Interviewer: A tyrosine on a beta strand sits at the centre of this site, on a PqqD family protein from Parvimonas. The target sequence is: MNDIAFIKPQSFLSWQILEDRVIIKNEKDQSYFEFKDTGFEIIRMILCEEVNIRLIVDRISKIYNVDFNVLLSDVEEFLSNLIKDKLVYI

The starting minibinder is: MSEKLKELRERLEKVSGNSSKIFTYDELALLAKAMAPINGEIAEIAELMDGGPSFAGESNLPEMVRLFELLAEATDEEWEEVENQ

Predicted starting complex, target first:
Amino acid sequence: MNDIAFIKPQSFLSWQILEDRVIIKNEKDQSYFEFKDTGFEIIRMILCEEVNIRLIVDRISKIYNVDFNVLLSDVEEFLSNLIKDKLVYI
Amino acid sequence: MSEKLKELRERLEKVSGNSSKIFTYDELALLAKAMAPINGEIAEIAELMDGGPSFAGESNLPEMVRLFELLAEATDEEWEEVENQ
């Protein structure tokens, strides 16, 4: 995965960010997504900021005090799933 | 009915992991209709949802977000009550 490219939300999404979760609607197919916990932290960064995978991993690793390289693999998998679900693109 | 409802409840309650939790409009309508007898705010949303996925004209996201909030607040006792009907 290109780790310096910005990760962007698809243009056809609508969302609301709550205190402990985010709800995302795909306006093309009327599906709804709920993200909590670590997924919420990651998707909030993508929706609110211009971030790449290295910045995401760096921030999450400091929250959980986890080695960067171990976390990178998990975040790459999570981001790949967001791409498959048509929520984000790089 | 009870089988699908239990699956949807489990999906709502699952701790977030590597995958998103995806719900269709019809699945959320099923949840709302099931909970309507015990929660008046959910009953109002369920009635609006009978109009289909475009019920609010411009956007139904605020109503759907409120539904997610109300479902998250439902107690085990409330879910058991619905499942026993």

How should we read the comparisons?

Designer: Every structure and every effect on binding is a computed estimate, presumably reasonable but never measured. Each variant is compared with the parent sequence, the best design up to that point.

Interviewer: What happens with leucine in place of the binder's Phe23?

Designer: It is predicted to impair binding severely. Phe23 lies on the binder's strand and pairs its backbone with that central tyrosine, target Tyr32. With leucine, no reliable complex emerges. Leucine offers the same backbone groups, so the ring may help hold the strand in position.

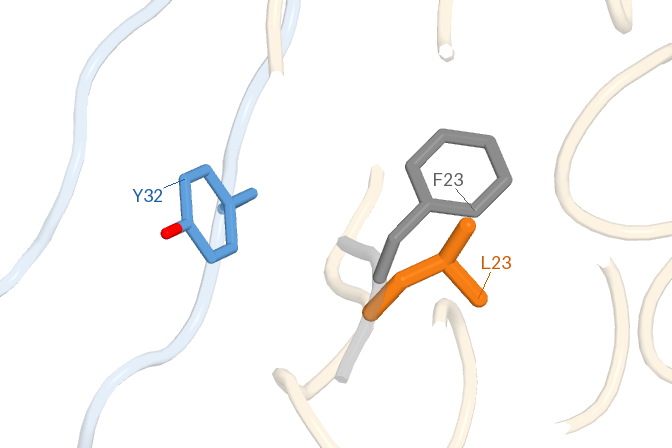
Leucine (orange) in place of binder Phe23 (gray), with target Tyr32 in blue. The close-ups each come from a single predicted structure, whose polar contacts are dashed; the discussion ignores those that don't recur across predictions.

Interviewer: And tyrosine in place of Phe68, in the binder's fourth helix?

Designer: Predicted binding is greatly impaired. Phe68 rests against target Ile23, Tyr32 and Glu34, whereas the variant cannot be placed with confidence. The added hydroxyl may be hard to accommodate there.

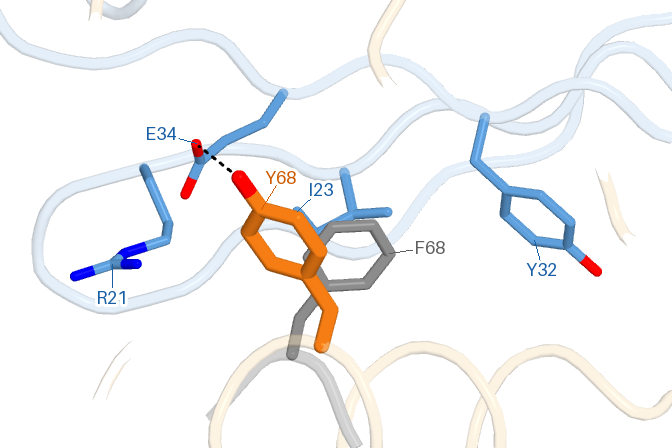
Tyrosine in place of binder Phe68, with target Arg21, Ile23, Tyr32 and Glu34.

Interviewer: What about lysine in place of Leu61, on the same helix?

Designer: That is also expected to impair binding sharply. Leucine covers target Ser14, Trp15 and Gln16, and lysine leaves the binding mode uncertain. Burying a charge against this strand is probably costly.

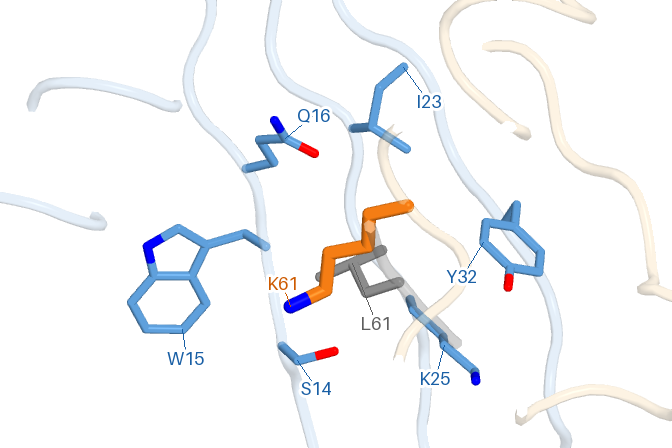
Lysine in place of binder Leu61, with target residues including Ser14, Trp15 and Gln16.

Interviewer: Tyrosine in place of its neighbour, Pro62?

Designer: This is predicted to impair binding. Both residues only graze target Gln16, but the distant backbone hydrogen bond from binder Leu12 to target Lys36 disappears. The local contacts don't explain why.

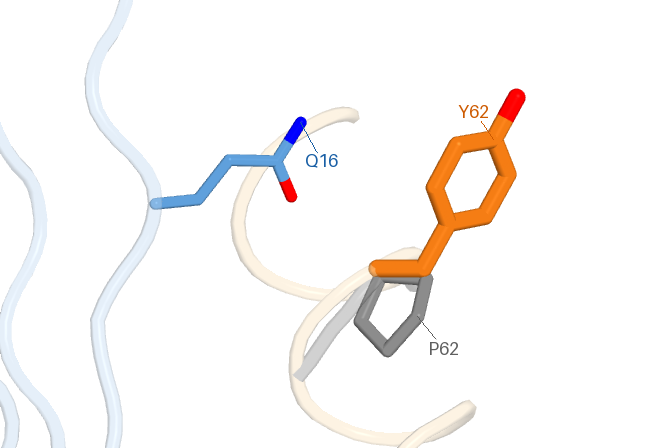
Tyrosine in place of binder Pro62, with target Gln16.

Interviewer: How does leucine fare in place of Lys14, in a binder loop?

Designer: It impairs modelled binding. Either side chain scarcely reaches target Lys36, so the contacts say little. A hydrophobic residue may suit this loop poorly.

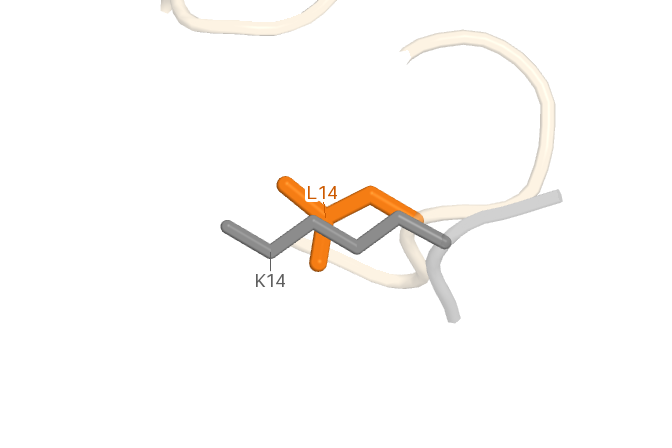
Leucine in place of binder Lys14, with no target residue close enough to draw.

Interviewer: And aspartate in place of that same Lys14?

Designer: Predicted binding is essentially unchanged. Contact with target Lys36 stays marginal, and reversing the charge brings no evident gain. Polarity may matter more here than the sign of the charge. The parent sequence keeps lysine.

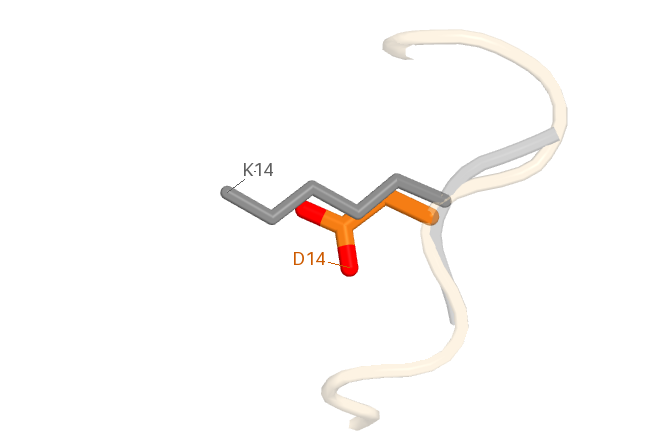
Aspartate in place of binder Lys14, with no target residue near enough to show.

Interviewer: What does aspartate do in place of the binder's Asn60?

Designer: It is predicted to improve binding, and is carried forward. In this loop, asparagine hydrogen-bonds to target Lys25 and Tyr32. Aspartate keeps the bond to the tyrosine, lies against it, and forms a salt bridge with the lysine, which also gains a hydrogen bond from binder Ser54. The likely benefit is a complementary charge with almost no change in shape.

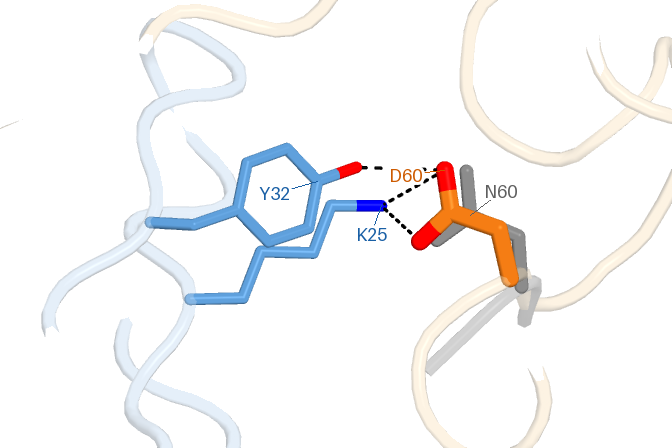
Aspartate in place of binder Asn60, with target Lys25 and Tyr32.

Interviewer: Isoleucine in place of Tyr25, in the binder's second helix?

Designer: The prediction is a large impairment. Isoleucine still meets target Tyr32, but binder Pro53 leaves target Gln30, and binder Ser54 loses its bond to target Lys25. The broad ring may support the loop carrying both binder residues.

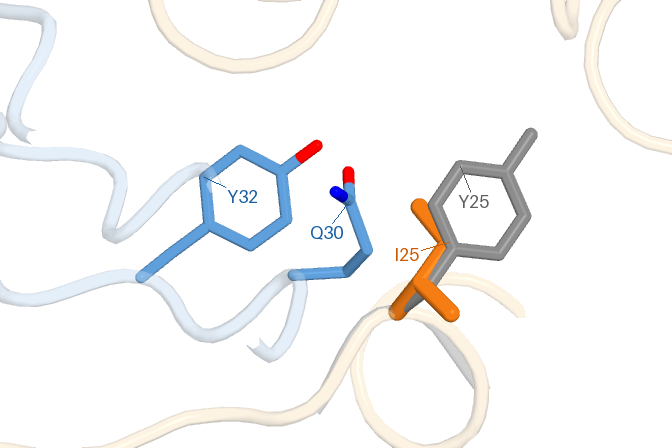
Isoleucine in place of binder Tyr25, with target Gln30 and Tyr32.

Interviewer: What about alanine in place of Lys21, on the binder's strand?

Designer: Binding is predicted to improve, so alanine joins the parent sequence. The lysine only brushes target Tyr32, Phe33 and Glu34, while alanine pairs backbone to backbone with Glu34, although binder Ser20 loses a hydrogen bond to target Asp85. A small side chain may let the strands settle together. It may also relieve repulsion, since the lysine lies near target Lys36 in the starting design.

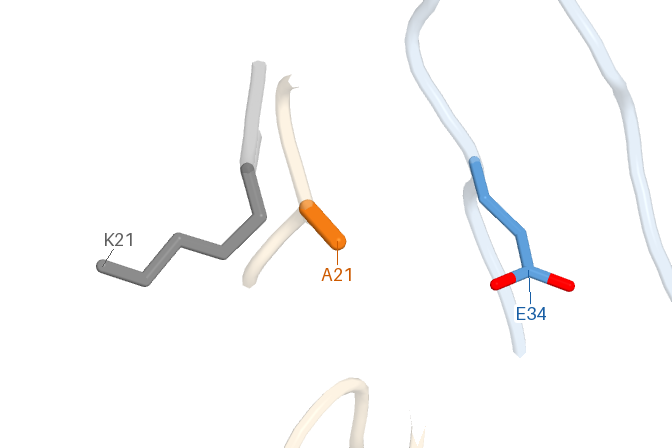
Alanine in place of binder Lys21, with target Glu34.

Interviewer: Leucine in place of the binder's Val65?

Designer: That is predicted to impair binding heavily. From the fourth helix, valine nestles against target Gln16, Leu18 and Ile23. Leucine loses Gln16, though binder Asp60 gains packing against target Tyr32. Both side chains are hydrophobic, so shape seems to decide.

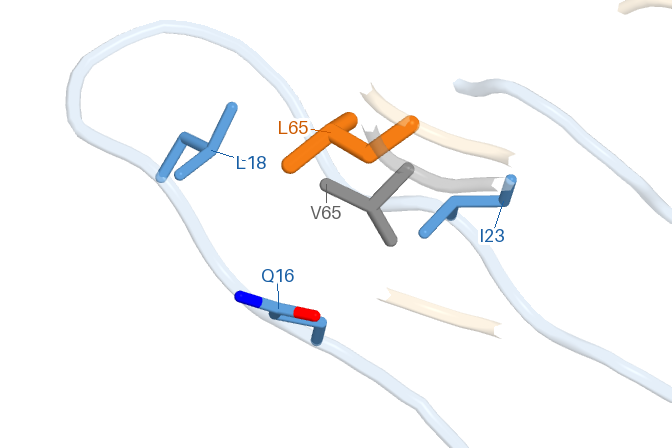
Leucine in place of binder Val65, with target Gln16, Leu18 and Ile23.

Interviewer: And tryptophan in place of the binder's Leu61?

Designer: Computed binding is strongly impaired. Tryptophan keeps leucine's partners, hydrogen-bonds to target Ser14, and reaches target Ile23, Ile24, Lys25 and Tyr32. Meanwhile, binder Tyr25, Val65 and Glu69 lose their respective contacts with target Tyr32, Ile23 and Leu18. The bulky ring probably gains its own contacts by wedging others apart.

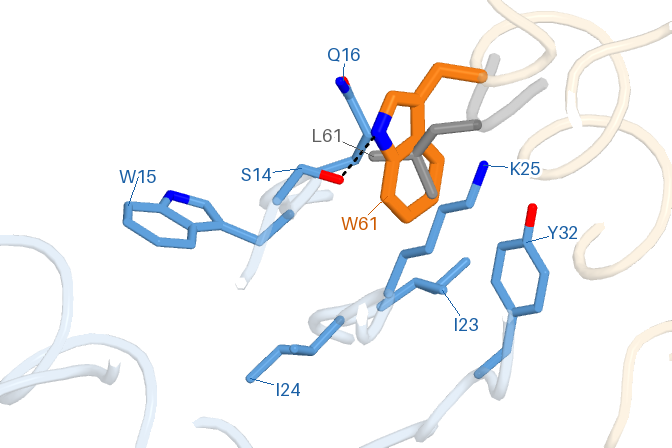
Tryptophan in place of binder Leu61, with target residues including Ser14, Ile23, Lys25 and Tyr32.

Interviewer: How about alanine in place of Met64, along that helix?

Designer: Expected binding stays about level, and methionine is retained. Alanine still touches target Tyr32. New hydrogen bonds link binder Ser59 to target Lys25 and Glu27, and the backbone of binder Pro53 to that lysine, perhaps offsetting the smaller side chain.

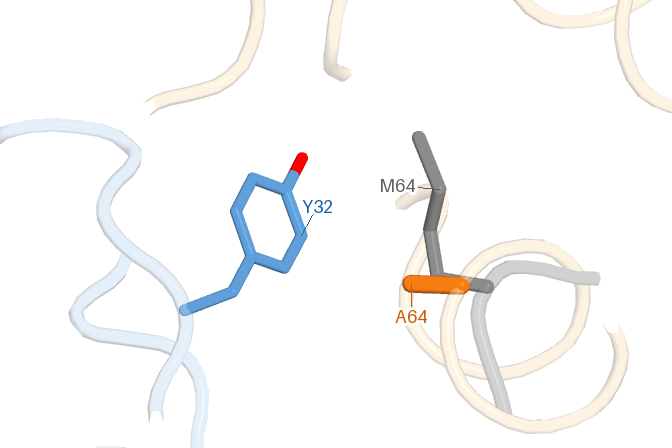
Alanine in place of binder Met64, with target Tyr32.

Interviewer: What does tyrosine in place of Phe68 do in the current parent sequence?

Designer: It is again predicted to impair binding, though less drastically. Tyrosine keeps target Ile23 and Glu34 but loses the contact phenylalanine makes with target Tyr32, suggesting that the hydroxyl displaces the ring.

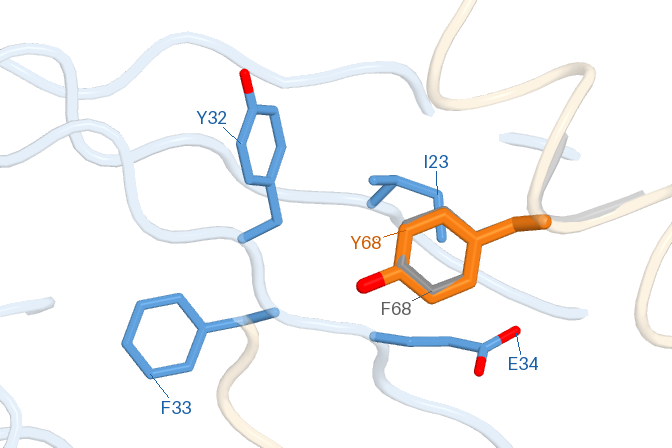
Tyrosine in place of binder Phe68, with target Ile23, Tyr32, Phe33 and Glu34.

Interviewer: Proline in place of Ser20, just before the binder's strand?

Designer: This substitution is predicted to improve binding and is kept. Serine lies against target Phe35, while proline contacts both Phe33 and Phe35. A backbone hydrogen bond between binder Gly17 and target Gly39 is lost. Proline's nonpolar ring plausibly suits the aromatic patch, and may also stiffen the loop.

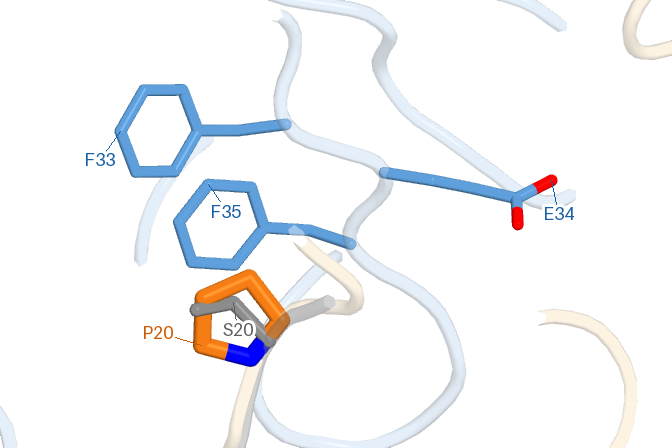
Proline in place of binder Ser20, with target Phe33, Glu34 and Phe35.

Interviewer: And tyrosine in place of the binder's Ala21?

Designer: A large impairment is predicted. The backbone bond to target Glu34 persists, and binder Lys14 even gains one to target Lys36, so the contacts don't account for it. With alanine ahead of both lysine and tyrosine, small size may be what counts.

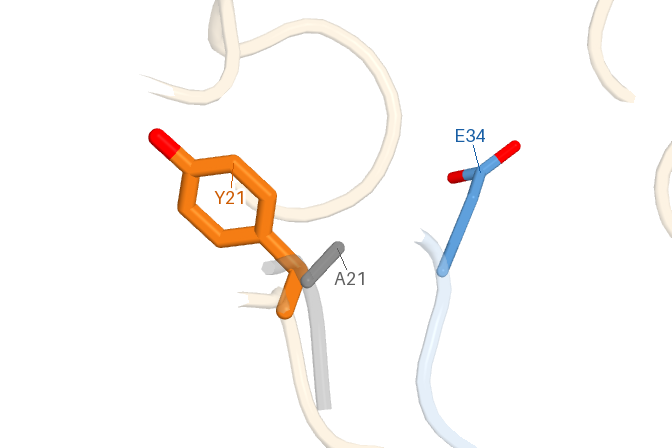
Tyrosine in place of binder Ala21, with target Glu34.

Interviewer: What about glutamate in place of the binder's Phe68?

Designer: It is expected to impair binding severely, and no dependable arrangement emerges. Glutamate removes the ring that meets target Ile23, Tyr32 and Glu34, and its negative charge would probably repel Glu34.

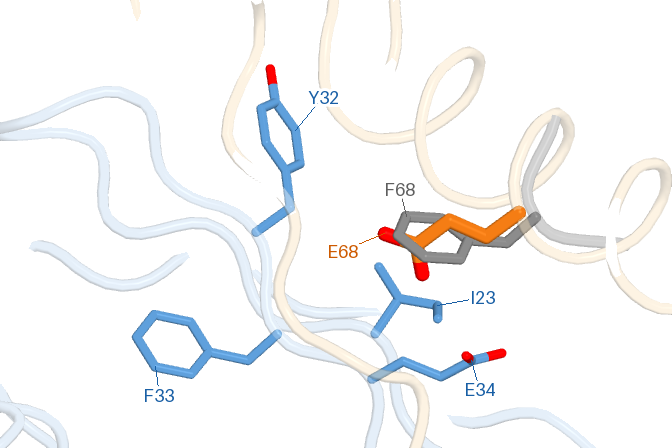
Glutamate in place of binder Phe68, laid onto the parent's pose, with target Ile23, Tyr32, Phe33 and Glu34.

Interviewer: Which design comes out best overall?

Designer: The binder with aspartate in place of Asn60, alanine in place of Lys21 and proline in place of Ser20. Its interface is confidently modelled, and its predicted binding is greatly improved over the start. Its sequence is: MSEKLKELRERLEKVSGNSPAIFTYDELALLAKAMAPINGEIAEIAELMDGGPSFAGESDLPEMVRLFELLAEATDEEWEEVENQ

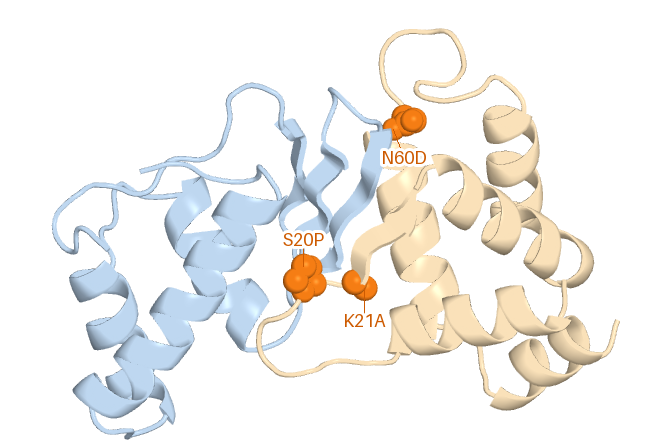
The final complex, with the target pale blue, the binder pale orange and the substituted side chains as orange spheres.

Interviewer: So what does this target want from a binder?

Designer: The predictions favor a strand whose positions 21 and 23 pair with the backbone of target Glu34 and Tyr32, carrying a small residue and phenylalanine respectively. Just before it, binder Pro20 suits target Phe33 and Phe35. Around target Tyr32, they favor the rings of binder Tyr25 and Phe68, plus binder Asp60, whose charge matches target Lys25. The fourth helix does best with closely fitting hydrophobic residues, Leu61 and Val65.

Binder position 64 tolerates alanine, and 14 accepts either charge but fares worse with leucine. The predictions argue against tyrosine at 21 or 62, extra bulk at 61 or 65, lysine at 61, a hydroxyl or negative charge at 68, and branched aliphatic side chains in place of the rings at 23 and 25.